Interviewer: The target is a bacterial aspartate kinase, with this sequence: MSSVSDLSLLLQQMNPVLQPGAFVFTTSSEPHPAWESPAVAIVKEPEGITYVLPRSLADAEGIVYDFVAAWIMLTVHSDLEAVGLTAAVSTALADAGISCNVVAGFYHDHLFVPQEKQSAAMKALQQLTLV

The starting minibinder is: MKLEDIAEKYRYNGDILIVKAKNEFSAEEILEVILEEGRKKKLKSVQAINDDFYIQLEREGDKYRVIVLTDEGDKEFYVDANN

Predicted complex (target, then binder):
């Protein structure tokens, strides 16, 4: 069985699901315990801690942001050793002119795209699942 | 109207239905059909898209959360999933 056949199966099964709401990326030089529960993702970096937060929380906290994201979850269970799925997804969105920010979760891969392009992003991803 | 009437193509993946809808149908027409299909087959998720819109049903208990994205605006609301 070829690697192309394995990727085609993964694409048919990935089932992207648009999550409600809007999200922003922010950073803090210190841990922010109140943000941990509402954060979709937390990434430690040398410059600080990245938090992906609901925009409503960011507004309440007075956080300044330029990028507002829609959150798409790939409902197929993630495989950190799998080859090609993330590349195919990112390529499809890039070909549609859509920025894609990927966070790998234990169970699912998570995509963050510009909110104003969320419909086009879902369309591009569905075309991958229906091929 | 049935799914076959409004879909260019569609695919089931377990409890998930993915639909490429024909462009001549409105979001309201497509929503009516996919709600009926979701209720009948007890689907957890239904996604329908054409050139004009994206519709998503996600089951949450006894309700579907419905997202409809169009050029005229976005809507989110709940409907009964078991009727």
């Amino acid at each position: 069985m070829s690697s192309v056949s394995d990727l085609s199966l993964l694409l048919q099964q990935m089932n992207p699901v648009l999550q409600p709401g809007a999200f922003v990326f922010t950073t803090s030089s210190e841990p922010h315990p109140a943000w941990e529960s509402p954060a979709v993702a937390i990434v430690k970096e040398p410059e600080g801690i990245t938090y992906v937060l609901p925009r409503s929380l960011a507004d309440a906290e007075g956080i300044v942001y330029d990028f507002v994201a829609a959150w798409i979850m790939l409902t197929v269970h993630s495989d950190l050793e799998a080859v090609g799925l993330t590349a195919a997804v990112s390529t499809a969105l890039a070909d549609a002119g859509i920025s894609c920010n990927v966070v790998a979760g234990f169970y699912h891969d998570h995509l963050f795209v510009p909110q104003e392009k969320q419909s086009a992003a879902m369309k591009a991803l569905q075309q991958l699942t229906l091929v | 109207m049935k799914l076959e009437d409004i879909a260019e193509k569609y695919r089931y993946n377990g409890d998930i239905l993915i639909v490429k809808a024909k462009n001549e149908f409105s979001a309201e027409e497509i929503l009516e059909v996919i709600l009926e299909e979701g209720r009948k087959k007890k689907l957890k998720s239904v996604q329908a898209i054409n050139d004009d819109f994206y519709i998503q049903l996600e089951r949450e208990g006894d309700k579907y959360r419905v997202i409809v994205l169009t050029d005229e605006g976005d809507k989110e609301f709940y409907v009964d999933a078991n009727n």

Designer: Every structure and binding outcome here comes from prediction, not measurement.

Interviewer: Is lysine in place of the binder's Arg11 expected to increase affinity for the target?

Designer: No; essentially no change is expected, so Arg11 stays. Both side chains hydrogen-bond to the backbone of the target's Gln12 and Thr129. Arginine also rests against Gln12, but that extra contact seems to matter little.

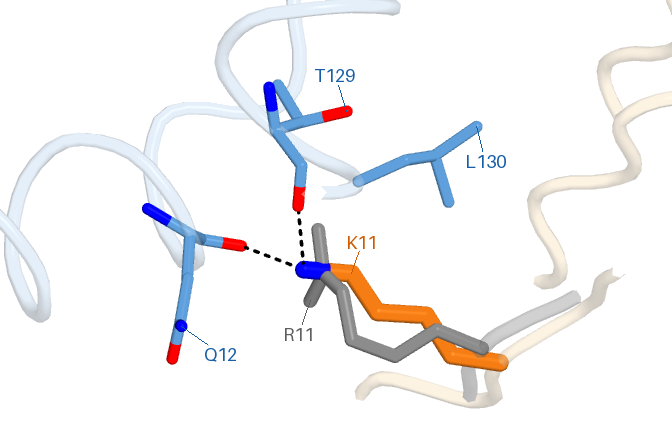
Lysine in place of Arg11, with the old side chain gray, the new one orange, and the target's Gln12, Thr129 and Leu130 blue. Throughout, dashed lines are the polar contacts of just the one model drawn; the text follows the consensus of the predictions, so the two can differ.

Interviewer: Would you expect histidine in place of Leu69 to destabilise the complex?

Designer: Yes, the complex is likely destabilised. Leucine lies against the target's helical residues Gln118 and Ser119. The histidine variant cannot be placed reliably, so I can only infer that a polar ring suits this spot less well.

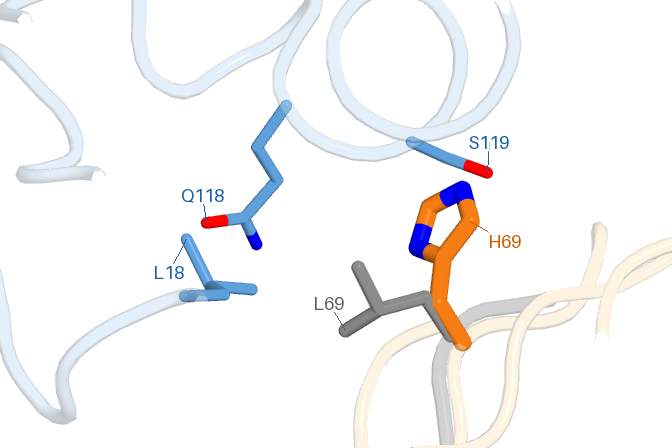
Histidine in place of Leu69, laid onto the earlier design's pose beside the target's Leu18, Gln118 and Ser119.

Interviewer: Is complex formation favoured or disfavoured by lysine in place of Leu69?

Designer: Strongly disfavoured, the prediction says. No dependable binding arrangement emerges. Lysine may put a charge where leucine's hydrocarbon meets the target's Gln118 and Ser119, and shielding a charge from water is costly.

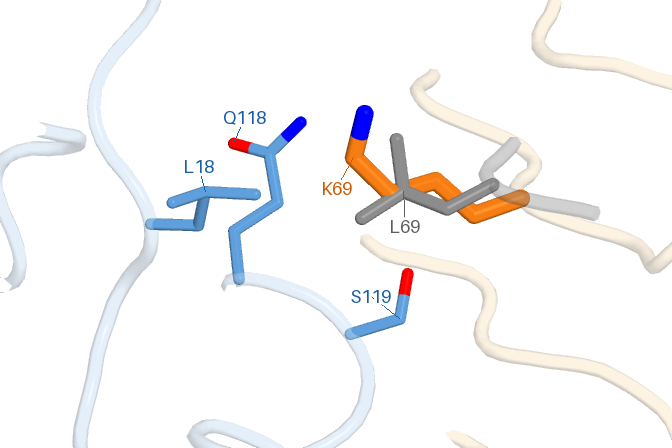
Lysine in place of Leu69, near the target's Leu18, Gln118 and Ser119.

Interviewer: Can you tell me whether isoleucine in place of Glu58 improves or worsens binding?

Designer: It worsens predicted binding. Glutamate touches Val17 on a target strand. A hydrophobic partner for valine sounds reasonable, but this variant's position on the target is uncertain, and the contacts offer no explanation.

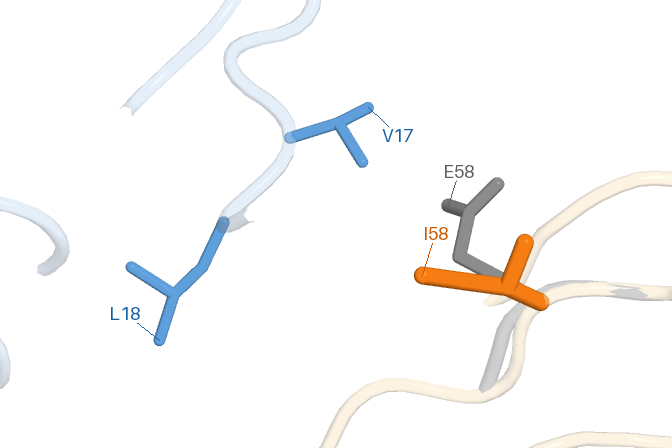
Isoleucine in place of Glu58, near the target's Val17 and Leu18.

Interviewer: Is arginine in place of Leu69 expected to increase affinity?

Designer: No; a large decrease is expected, and the starting design remains the running best. Again there is no trustworthy model of the complex. Taken with histidine and lysine, this suggests that the patch at the target's Gln118 and Ser119 prefers a nonpolar partner and especially dislikes long, positive ones.

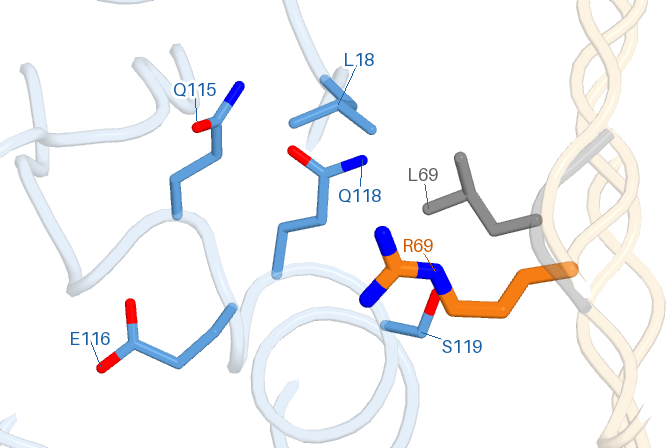
Arginine in place of Leu69, with the target's Leu18, Gln115, Glu116, Gln118 and Ser119.

Interviewer: Would you expect lysine in place of the binder's Ile18 to destabilise the complex?

Designer: No, the complex is likely stabilised, and this becomes the running best. Isoleucine sits against the target's Gln126 and Leu130. Lysine touches Asn15, Thr129 and Leu130, and hydrogen-bonds to Thr129 and the backbone of Met14. Its carbon chain probably preserves packing while its amino group reaches oxygens that isoleucine cannot bond with.

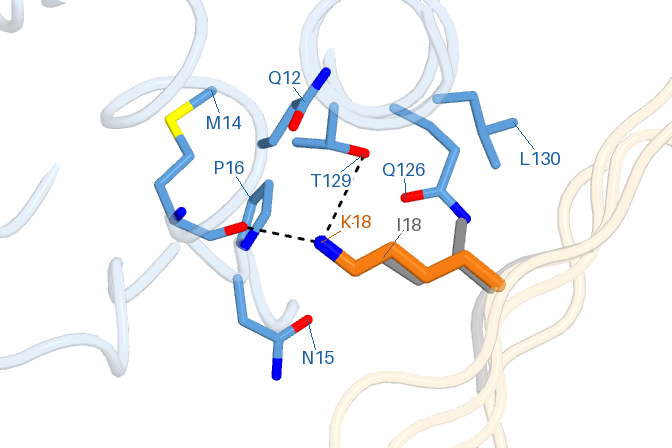
Lysine in place of Ile18, among target residues including Met14, Asn15, Gln126, Thr129 and Leu130.

Interviewer: Is complex formation favoured or disfavoured by tyrosine in place of Glu58?

Designer: Strongly disfavoured in the model, so glutamate stays. Tyrosine still touches the target's Val17, and the binder's Arg65 even gains a hydrogen bond to the backbone of the target's Leu18. Those contacts don't explain the loss; perhaps the ring is too bulky.

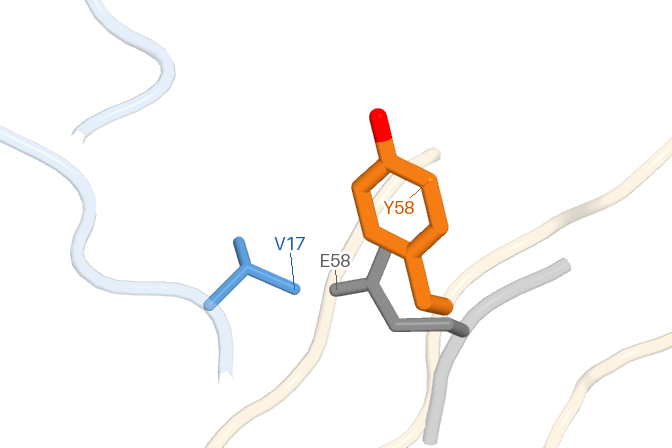
Tyrosine in place of Glu58, beside the target's Val17.

Interviewer: Does leucine in place of Arg65 improve or worsen binding?

Designer: It improves predicted binding and joins Lys18 in the running best. Both side chains meet the target's Pro20, whose nonpolar ring plausibly suits leucine better. Neighbours may contribute too: the binder's Gln56 picks up contact with the target's Val17, and the binder's Glu76 with Pro20.

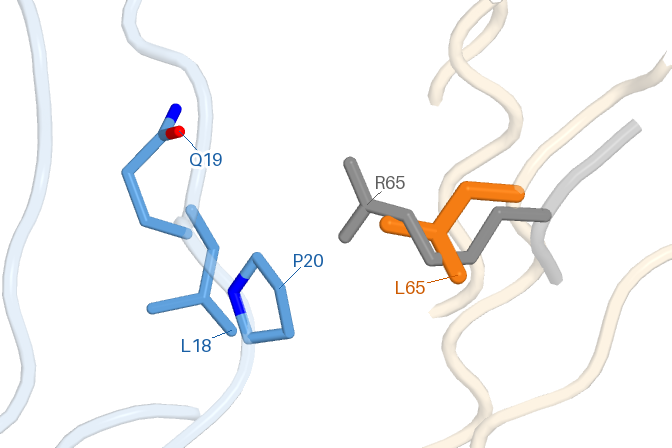
Leucine in place of Arg65, near the target's Leu18, Gln19 and Pro20.

Interviewer: Is aspartate in place of Gln56 expected to increase affinity?

Designer: No; a large decrease is expected. Glutamine lies along the target's Val17 and Leu18 and hydrogen-bonds to the Leu18 backbone. Aspartate hardly reaches either, probably because it is shorter, and it also lacks the amide's hydrogen-bond donor. Elsewhere, the binder's Lys9 gains a bond to the target's Leu130 backbone, while Lys18 loses one to the target's Asn15.

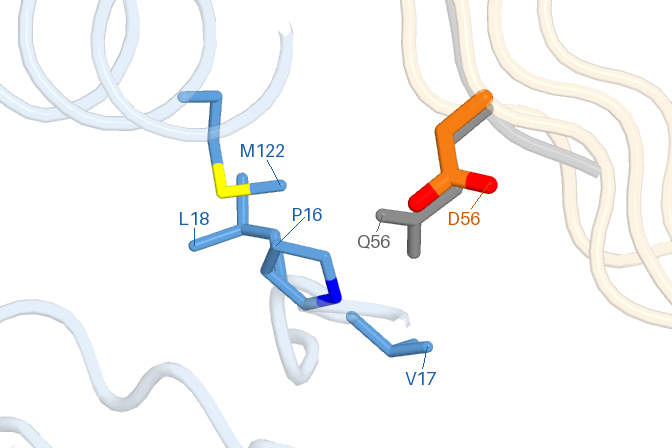
Aspartate in place of Gln56, with the target's Pro16, Val17, Leu18 and Met122.

Interviewer: Would you expect asparagine in place of Tyr10, together with phenylalanine in place of Ile16, to destabilise the complex?

Designer: Yes, it is likely destabilised, and neither is kept. Position 10 has no lasting target contact in either form, and position 16 touches the target's Asn15 in both. The contacts don't reveal which replacement is responsible.

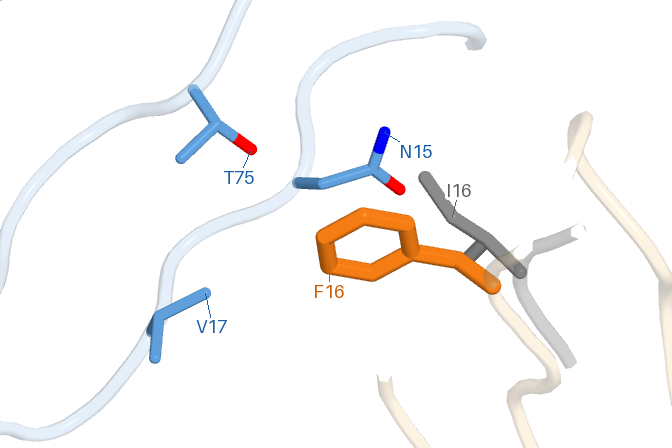
Phenylalanine in place of Ile16, near the target's Asn15, Val17 and Thr75.

Interviewer: Is complex formation favoured or disfavoured by glutamate in place of Lys9 plus histidine in place of Lys18?

Designer: Disfavoured, by prediction, so both lysines stay. Lys9 rests on the target's Leu130 and Val131, whereas glutamate only grazes Leu130. Histidine keeps Lys18's hydrogen bonds to the target's Asn15 and Thr129 and leans on Thr129, but loses the Met14 backbone bond and the Gln126 contact. Shorter reach at either position could be the cause; this step cannot separate them.

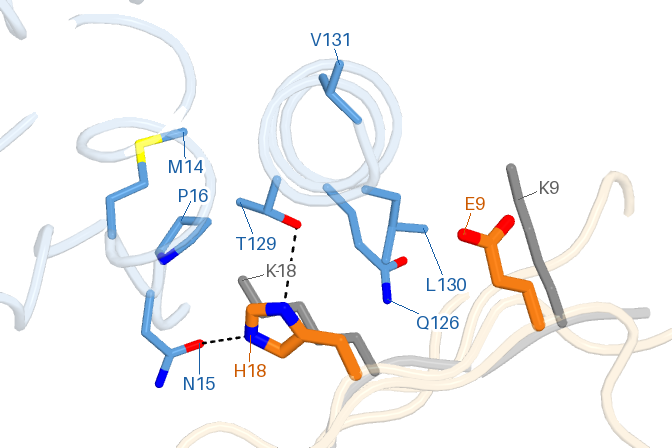
Histidine in place of Lys18 and glutamate in place of Lys9, with target residues including Met14, Asn15, Thr129, Leu130 and Val131.

Interviewer: Can you tell me whether valine in place of Ile30, with alanine in place of Gln47, improves or worsens binding?

Designer: The pair improves computed binding, and both enter the running best. Position 30, in the binder's helix, makes no persistent target contact either way. Position 47 trades a hydrogen bond to the target's Pro16 backbone for packing against Gln126. The binder's Lys18 gains a bond to Gln126 and loses the one to the target's Thr129, while Lys9 gains one to the target's Leu130 backbone. A smaller side chain may let the surfaces settle together, but neither replacement can be credited alone.

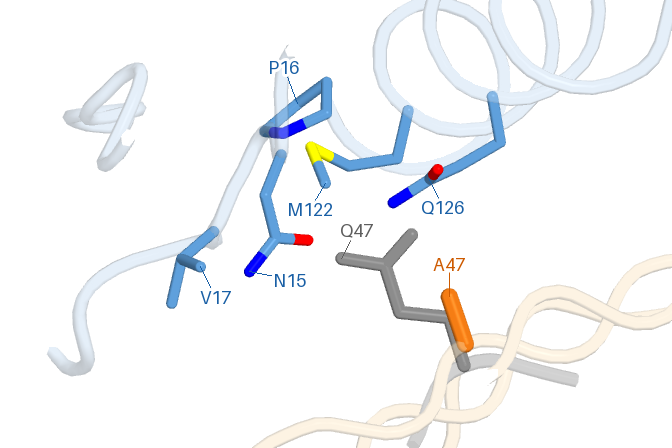
Alanine in place of Gln47, near the target's Asn15, Pro16, Val17, Met122 and Gln126.

Interviewer: Is tyrosine in place of Phe77 expected to increase affinity?

Designer: No; no real change is expected, and Phe77 stays. Neither ring makes steady contact with the target, so the added hydroxyl presumably has nothing there to engage.

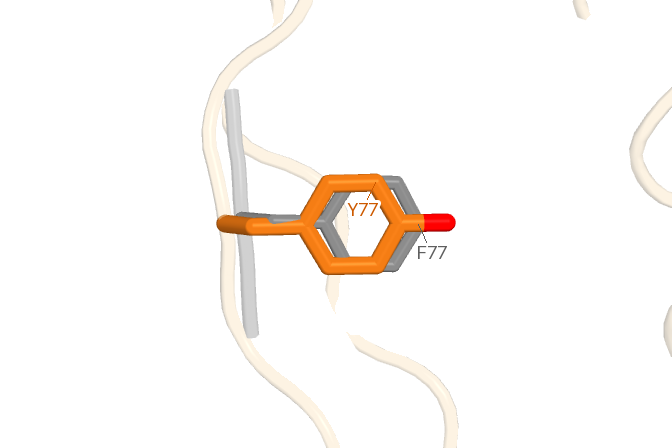
Tyrosine in place of Phe77, with no target residue close enough to be drawn.

Interviewer: Would you expect isoleucine in place of Gln56 to destabilise the complex?

Designer: Yes, it is likely destabilised severely. The variant has no reliable placement, but isoleucine's side chain cannot make glutamine's hydrogen bond to the target's Leu18 backbone, which is a plausible cause.

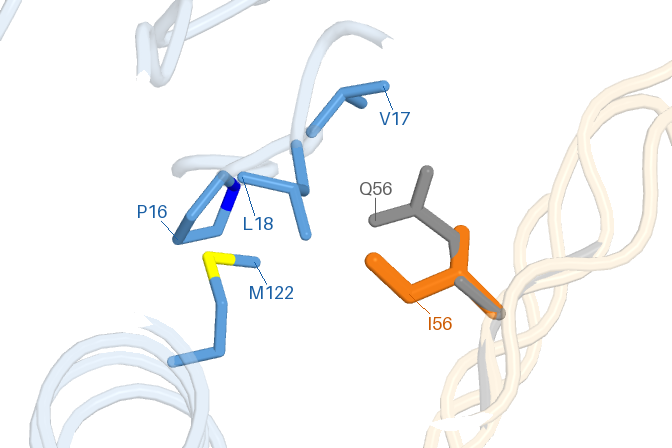
Isoleucine in place of Gln56, laid onto the earlier design's pose beside the target's Pro16, Val17, Leu18 and Met122.

Interviewer: Is complex formation favoured or disfavoured by leucine in place of Gln56?

Designer: It is predicted to be strongly disfavoured, again with an uncertain binding geometry. Along with aspartate and isoleucine, this suggests that the site at the target's Val17 and Leu18 needs both glutamine's reach and its amide. Even hydrophobic residues have polar backbone groups to satisfy.

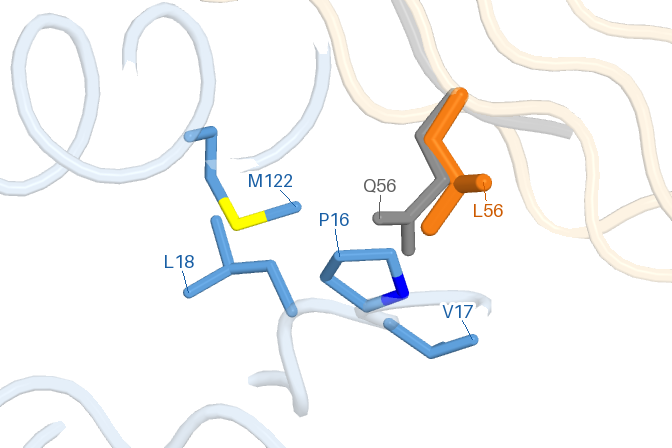
Leucine in place of Gln56, near the target's Pro16, Val17, Leu18 and Met122.

Interviewer: Does glutamine in place of Glu58 improve or worsen binding?

Designer: Neither; it looks neutral in the prediction, so Glu58 stays. Glutamine keeps the contact with the target's Val17, and the binder's Ile49 adds one with the target's Leu130. Since isoleucine and tyrosine fare worse, a flexible, polar side chain of this size seems to matter more than charge.

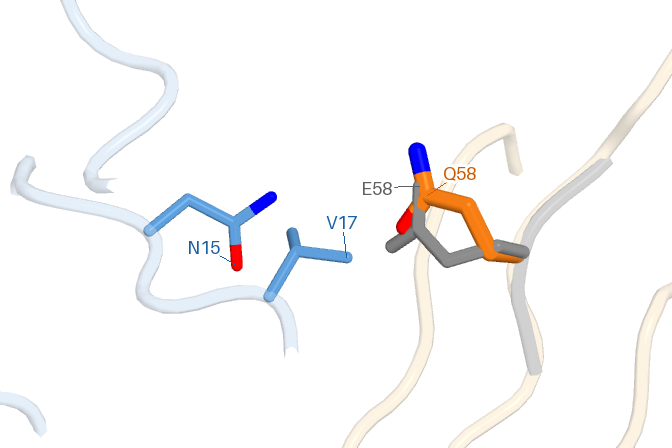
Glutamine in place of Glu58, near the target's Asn15 and Val17.

Interviewer: Which design is best overall?

Designer: The one carrying Lys18, Val30, Ala47 and Leu65. It is predicted to bind far better than the start, with a confidently modelled interface. Its sequence is: MKLEDIAEKYRYNGDILKVKAKNEFSAEEVLEVILEEGRKKKLKSVAAINDDFYIQLEREGDKYLVIVLTDEGDKEFYVDANN

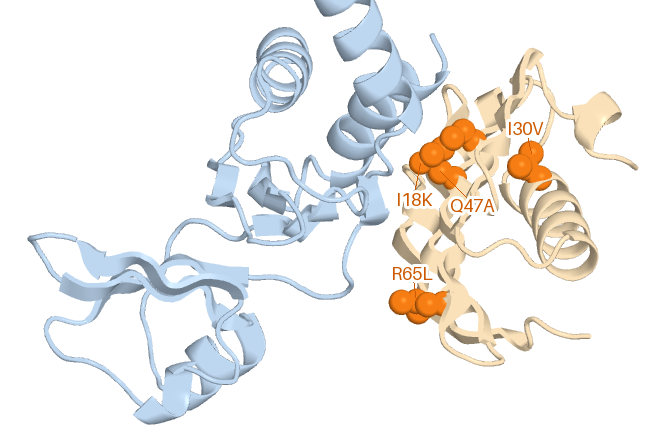
The whole final complex, with the target pale blue, the binder pale orange and the side chains that differ from the start as orange spheres.

Interviewer: What does this target want from a binder?

Designer: The predictions favour a face of strands that combines hydrogen bonds to the target's backbone with modest nonpolar contacts. On the polar side, they favour Gln56 bonding to the target's Leu18 backbone, Lys18 reaching the target's Asn15 and Gln126, and arginine or lysine at position 11 for the target's Thr129 backbone. On the nonpolar side, they favour Leu69 against the target's Gln118 and Ser119, and Leu65 against its Pro20. Position 58 takes glutamate or glutamine, and Ala47 is favoured at least alongside Val30.

The binder's Ile49, Tyr54 and Asp74 also meet the target helix running from Gln118 to Gln126, though no step varies them. The predictions argue against aspartate or aliphatic residues at binder position 56, histidine or positive side chains at 69, and isoleucine or tyrosine at 58.